Q: The target is a WbqC-like protein from an unclassified Thalassospira. Its site mixes greasy and aromatic side chains with charged groups and exposed loop backbone. How can a nanobody cover the first kind while satisfying the second?

The target sequence is: MKLGVMQPYFFPYMGYFDLIMKTDHWVVFDVVKYQSKSWMNRNRIQEANNGEQYISAPIIKKSGHIISEMQVLDFNRTAEKLLRQLNVYCNKAPYFDAVREMVANVFSECADDKLCSLNISGLRNVCRFLDIPFSYDVCSELDLDFSAVTHAGQWALEISKQLGASTYINPSGGVDLFDYQEWQSANIGIEFTRLPSLTFDVPHPFKFKPNLSIIDTLMWNTPETVVGYLQNLPTSRHPDALQ

The starting nanobody is: EVQLQASGGGLVQAGGSLRLSCAASGRTDSIQRMAWFRQAPGKEREFVTAIYPSTGSPSYTDSVKGRFTISRDNAKNTVYLEMNSLKPEDTAVYYCATSTDLWLFLAEDKGMWNYWGQGTQVTVSS

A model of the two together, with the target as the first chain:
Amino acid sequence: MKLGVMQPYFFPYMGYFDLIMKTDHWVVFDVVKYQSKSWMNRNRIQEANNGEQYISAPIIKKSGHIISEMQVLDFNRTAEKLLRQLNVYCNKAPYFDAVREMVANVFSECADDKLCSLNISGLRNVCRFLDIPFSYDVCSELDLDFSAVTHAGQWALEISKQLGASTYINPSGGVDLFDYQEWQSANIGIEFTRLPSLTFDVPHPFKFKPNLSIIDTLMWNTPETVVGYLQNLPTSRHPDALQ
Amino acid sequence: EVQLQASGGGLVQAGGSLRLSCAASGRTDSIQRMAWFRQAPGKEREFVTAIYPSTGSPSYTDSVKGRFTISRDNAKNTVYLEMNSLKPEDTAVYYCATSTDLWLFLAEDKGMWNYWGQGTQVTVSS
């Protein structure tokens, strides 16, 4: 079983879904402290005439609290504001109506006002829109023992060990996080995805910007184009992880 | 909140050395990764180097490998950038940044970093 582990991001960029596609199972990593100005409650979309804008889910501020405990401040107002912000794409993006409906479904299908529930609903709805499987557990709902974790690179190792993963897959930005001897000793493979570099034309007054929310990518590209591109991206092993 | 104070910039002749410091304060127990970026006049801010404070594991952009060294002092919540064999092309405002996210997809994307210092000017004369 190939495992992925990530903090629950708010409408994350395309690379997040590449990681989902390359794994058999996903763990929503909600057991660490929440931090302000994170991708868990905000992301970026187009802004007309010179930039990008944030989309966000304002949260009830609770200092020092765990990600699993975070709540959206005003769920209905958040939904209304986000859907209004998407109007930047109206009459410009070929897939505006379908993407707007998907975003509306994220909010209408969300089970409660927890930030994690909103972000999981986002991941589920984007995966449905892309027609890709999404099998997941929520880390805080698993009975896992983290007493052995002594450095940041060991969280994914402990989750992989206790869930019986044969391979763990991480984004390449984290390649220097891991002690590869620990992974070899556990007899668990470790692989890395690459950041997608798909470029596409956007009409005036927009300018192409890399690494915006998946919302932006799907405004300009069909699900088939996105999935077809991601399917061709490789994974790699770090030289120190070979043996 | 995390606050970052970058210092140690200055004017130096080509081939010279400088040491930059970035001191973190506030919620420093939340910091997962620290980095240096730089911005030359008329150019976009670009990644230089990063470190995981928990392990001390560094990474470098190709243009600075072998010349720059990032290090940490966790007792002071400070990272250092030792810059040696400086070239006129290294002239820029150097910014320190932190991330609270453990799994950065691409460290080179400035949008992946949560908190930024005000920067310190480095000028390398020929």

A: Chiefly through its CDR3 loop, with CDR1 and CDR2 alongside. All structures and binding effects here are computed, and would need experiments to confirm them. Numbering is sequential along each chain, not by an antibody scheme. Each mutant is built on and compared with the incumbent, the best design so far.

Q: The binder's Asp101, in CDR3, hydrogen-bonds to and rests against the target's Tyr9. Is Asp101→Trp predicted to strengthen binding?

A: No, predicted binding gets far weaker, and no reliable bound arrangement emerges. A bulky indole probably cannot replace a small carboxylate that accepts a hydrogen bond.

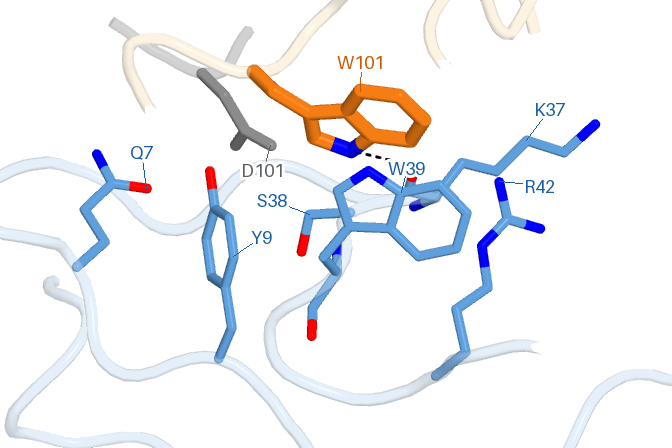
Asp101→Trp near the target's Tyr9 and Trp39, with the old side chain gray, the new one orange and target residues blue. Only one of the repeated predictions is pictured each time, with dashes for its possible hydrogen bonds; some don't hold up in repeat predictions, and the text doesn't count them.

Q: Ser54, in CDR2, grazes the target's Ala152. Is Ser54→Asn, together with Asp101→Thr at the Tyr9 contact, something I'd regret ordering?

A: Probably; predicted binding gets much worse, and the placement is uncertain. Threonine is small, so bulk may not be the whole problem at 101, though Asn54 could also be responsible.

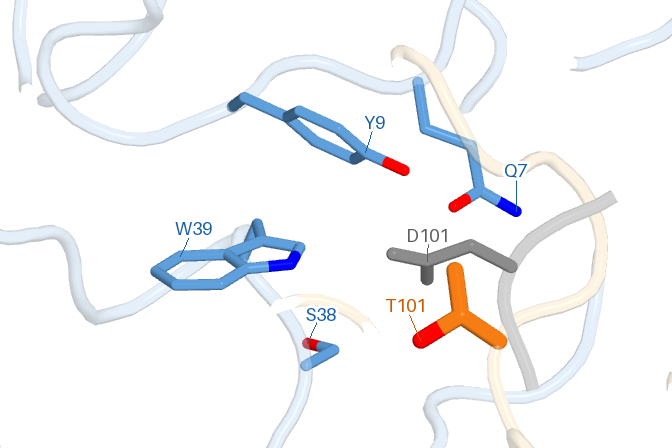
Asp101→Thr with the target's Gln7, Tyr9, Ser38 and Trp39.

Q: Gly111, in CDR3, only brushes the target's Trp39 and Arg44. Tell me plainly whether Gly111→Ala helps or harms.

A: Neither, really, in the prediction. Alanine settles against Trp39, but the binder's Asp29 loses its salt bridge to Lys33 and Ser30 its packing on Gln35, perhaps cancelling the gain. Glycine stays.

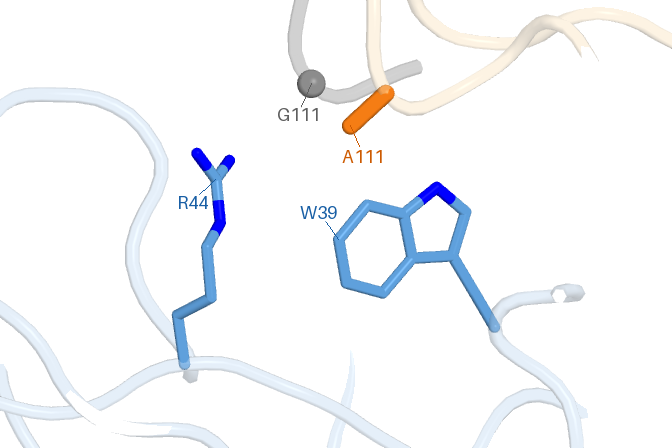
Gly111→Ala with the target's Trp39 and Arg44.

Q: Tyr52, in CDR2, lies against the target's Asp176 and Leu177, and Asn114, in CDR3, hydrogen-bonds to its Lys37 backbone. Would you expect Tyr52→Phe with Asn114→His to destabilise the complex?

A: Yes, it is likely destabilised severely, and no dependable pose is found. Removing the hydroxyl or replacing the amide could be to blame; this pair cannot separate them.

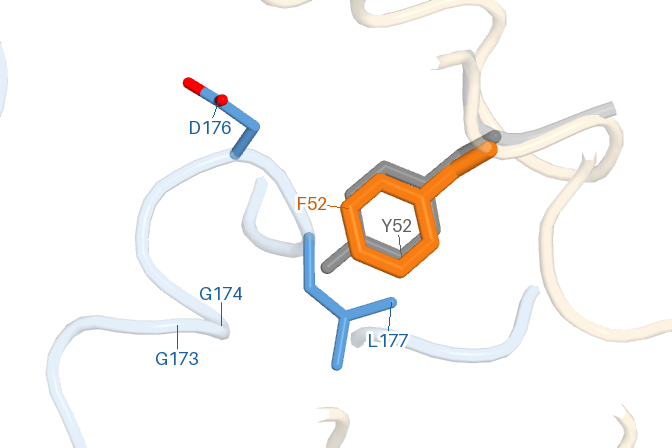
Tyr52→Phe with the target's Gly173, Gly174, Asp176 and Leu177.

Q: Does Asp101→Phe, at the hydrogen bond to Tyr9, strengthen modelled binding?

A: No, modelled binding gets far weaker, with no trustworthy pose. All three replacements remove the carboxylate, suggesting that its bond to Tyr9 helps anchor CDR3.

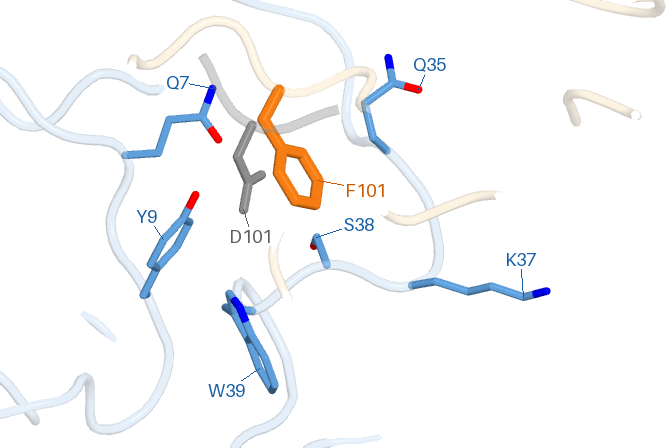
Asp101→Phe with target residues including Tyr9, Gln35 and Trp39.

Q: Leu102, in CDR3, touches the target's helical Ala152. Would I regret ordering Leu102→Tyr?

A: Not really; predicted binding is about unchanged. Tyrosine keeps Ala152 and reaches Phe29 and Trp155, so there seems to be room for a ring but little reward. The starting design remains the incumbent.

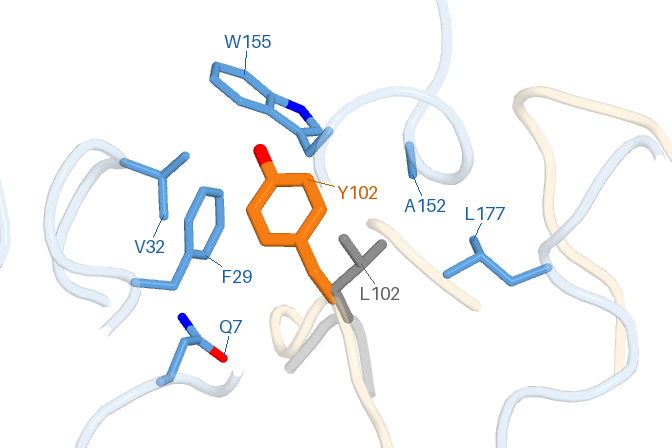
Leu102→Tyr with target residues including Phe29, Ala152 and Trp155.

Q: In CDR3, Trp103 packs against the target's Met6, Phe29 and Asn170 and hydrogen-bonds to Tyr168 and Asn170. Phe105 contacts Met6, Tyr9, Tyr13, Tyr16 and Pro171, and bonds backbone to backbone with Gly173. Do Trp103→Phe and Phe105→Met together help or harm?

A: They help predicted binding greatly, and this mutant becomes the incumbent. Phe103 gives up the hydrogen bonds and sits among Val5, Met6, Phe29 and Leu177. Met105 loses the Gly173 bond but keeps the old packing and adds Leu19. The binder's Thr100 and Leu102 gain backbone hydrogen bonds to Gln7, and Leu102 meets Trp155. A smaller ring and a flexible chain may let the loop seat better, though neither mutation can be credited alone.

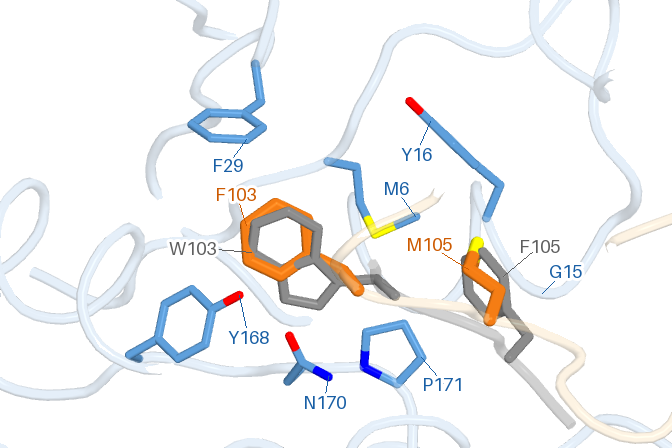
Trp103→Phe and Phe105→Met with target residues including Met6, Tyr16, Phe29 and Pro171.

Q: Met105 now reaches Leu19 in that pocket, while Met112, also in CDR3, leans on the target's Trp39. Would you expect Met105→Ile with Met112→Tyr to destabilise the complex?

A: Yes, it is likely destabilised. Tyr112 adds Tyr9 to its contacts, but Ile105 falls short of Leu19, and the binder's Thr100 loses its bond to Gln7. The shorter, branched isoleucine may fit less well, or tyrosine may crowd the loop.

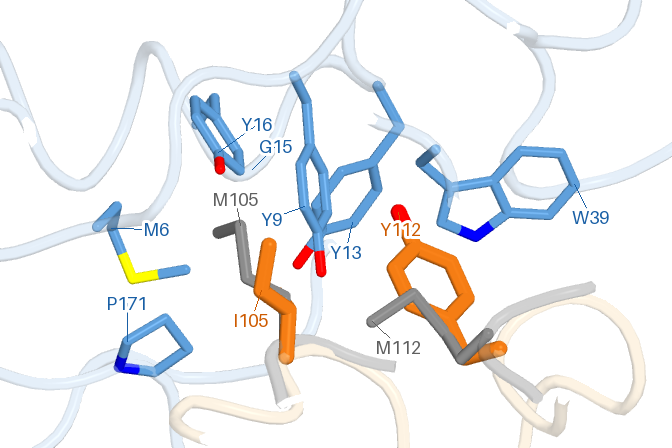
Met105→Ile and Met112→Tyr with target residues including Tyr9, Tyr16 and Trp39.

Q: Leu106, in CDR3, nestles against the target's Tyr13, Leu195 and Asn211. Is Leu106→Val predicted to strengthen binding?

A: No, predicted binding gets weaker. Valine misses Asn211, while the binder's Thr100 loses Gln7 and Met105 loses Tyr9. Leucine's extra length probably helps hold the loop in place.

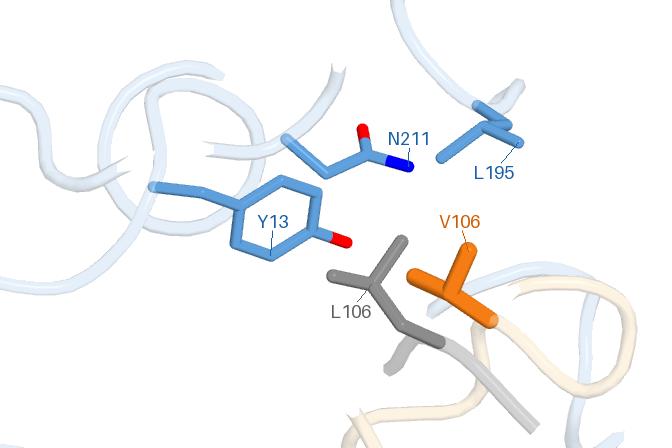
Leu106→Val with the target's Tyr13, Leu195 and Asn211.

Q: With Met112 still resting on Trp39, would I regret ordering Met112→Ser?

A: No, it improves predicted binding, giving a new incumbent. Serine keeps touching Trp39 and also hydrogen-bonds to it, while the binder's Tyr115 gains a hydrogen bond to Gln35. A small polar group seems to suit this target loop better than greasy bulk.

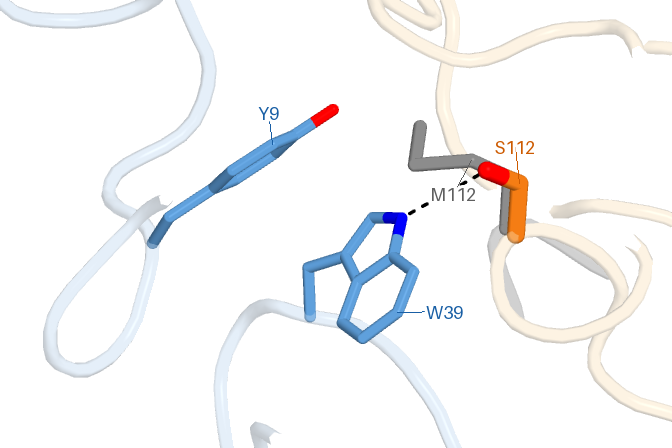
Met112→Ser with the target's Tyr9 and Trp39.

Q: Ser57, in CDR2, touches the target's Asp176 and hydrogen-bonds to its backbone. Plainly, does Ser57→Gly help or harm?

A: It harms predicted binding. Glycine makes no lasting contact. The binder's Arg33 and Ser54 engage Asp176 instead, but in CDR1, Arg27 loses its bond to the Tyr34 backbone and Asp29 its salt bridge to Lys33. Serine may help set the whole nanobody's angle.

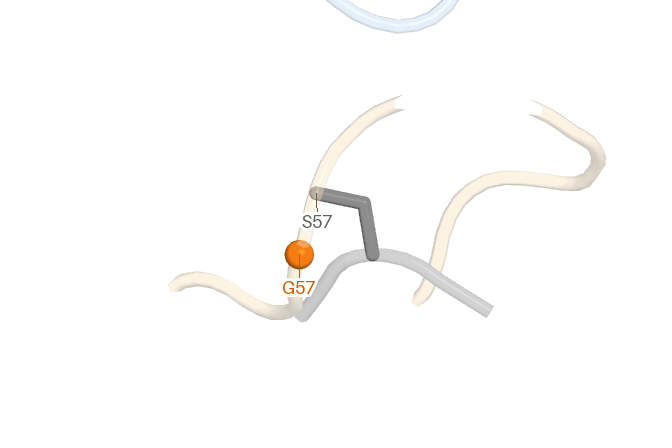
Ser57→Gly, with the old binder laid onto the new pose and no target residue close enough to draw.

Q: Neighbouring Pro58 hardly meets Asp176. Would you expect Pro58→Tyr to destabilise the complex?

A: Yes, it is likely destabilised. Tyrosine gets no better purchase on Asp176, and despite gains elsewhere, those same CDR1 links to Tyr34 and Lys33 disappear. Local contacts don't explain this; proline may be shaping CDR2.

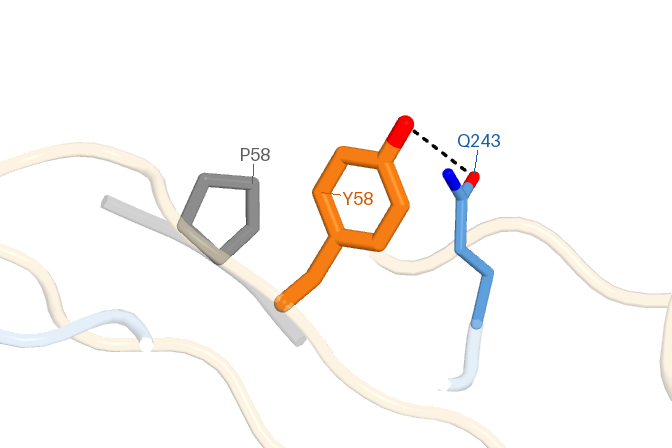
Pro58→Tyr with the target's Gln243.

Q: The binder's Asn114 hydrogen-bonds to the backbone of the target's Ser36 and Lys37. Does Asn114→Gln strengthen computed binding?

A: No, computed binding gets weaker. Glutamine lies against Lys37 and Ser38 without those bonds, and Arg27 again lets go of Tyr34. The extra methylene probably carries the amide past its partners.

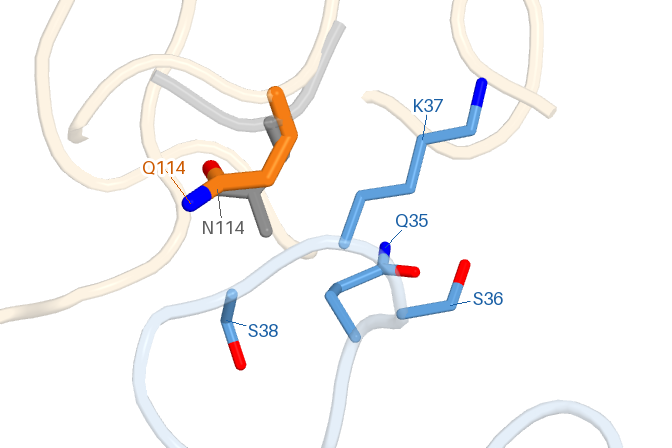
Asn114→Gln with the target's Gln35, Ser36, Lys37 and Ser38.

Q: Ala107, in CDR3, skims the target's Gly173. Is Ala107→Pro an order I'd regret?

A: No, it improves predicted binding and becomes the incumbent. Proline packs against Gly173, where the lack of a side chain leaves backbone exposed. Its ring may also stiffen CDR3 in a suitable shape.

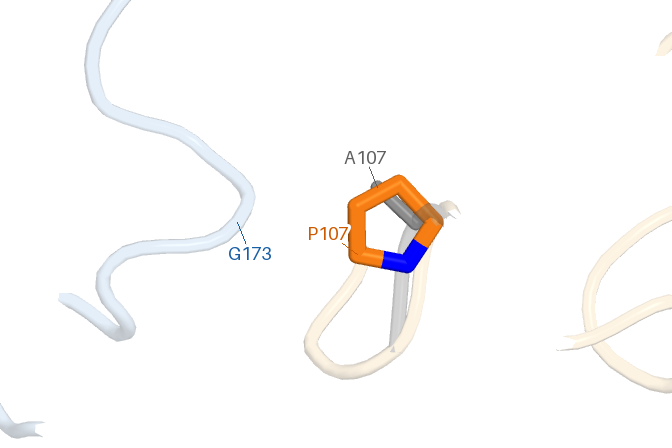
Ala107→Pro with the target's Gly173.

Q: With Pro107 in place, Asn114 still bonds to the Ser36 and Lys37 backbone. Does Asn114→Gln help or harm here?

A: It harms predicted binding here too. Glutamine merely touches Lys37, while the binder's Arg27 loses Tyr34 and Met105 loses Gly15. The repeat suggests that the amide's reach matters.

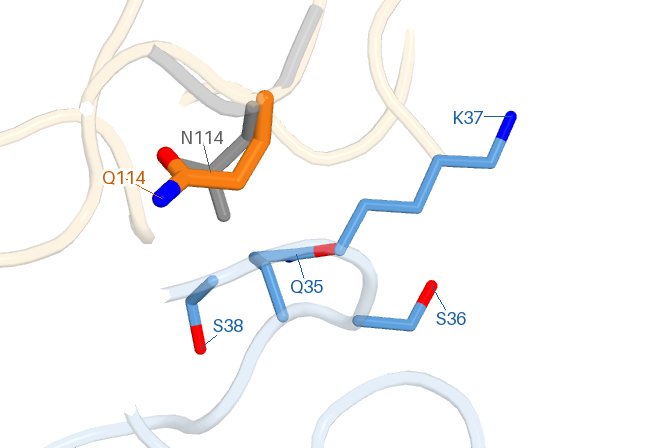
Asn114→Gln in the Pro107 design, with the target's Gln35, Ser36, Lys37 and Ser38.

Q: Which design comes out best overall?

A: The one carrying Trp103→Phe, Phe105→Met, Met112→Ser and Ala107→Pro. It is predicted to bind far better than the start, with a confidently modelled interface.

Its sequence is: EVQLQASGGGLVQAGGSLRLSCAASGRTDSIQRMAWFRQAPGKEREFVTAIYPSTGSPSYTDSVKGRFTISRDNAKNTVYLEMNSLKPEDTAVYYCATSTDLFLMLPEDKGSWNYWGQGTQVTVSS

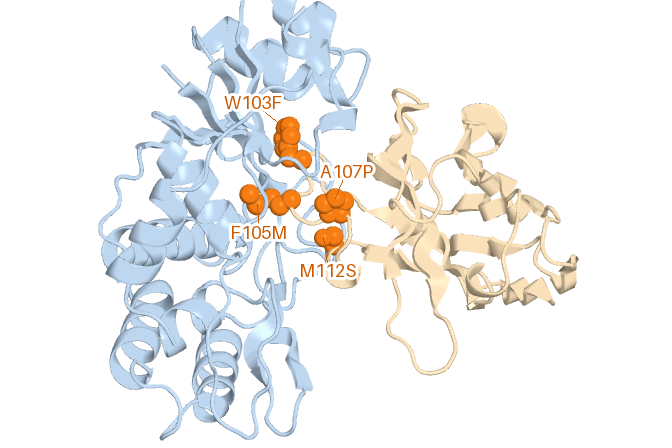
The whole final complex, with the target pale blue, the binder pale orange and side chains that differ from the start as orange spheres.

Q: So what does this target want from a binder?

A: The predictions favor a hydrophobic CDR3 core that fits closely: Phe103 near the target's Met6 and Phe29, paired with flexible Met105 reaching Leu19, then Leu106 against Tyr13 and Leu195, and Pro107 over Gly173. Position 102 accepts leucine or tyrosine.

Around that core they favor short polar side chains: Asp101 for Tyr9, Ser112 for Trp39, Asn114 for the Ser36 and Lys37 backbone, and Ser57 for Asp176. Salt bridges from Asp29 to Lys33 and Asp109 to Arg44 flank the final interface, though neither binder residue is varied.

Above all, they argue against replacing Asp101. They also disfavor shortening Leu106, lengthening Asn114, removing the Ser57 side chain and swapping Pro58 for tyrosine. Extra contact alone earns little if hydrogen bonds or salt bridges elsewhere are lost.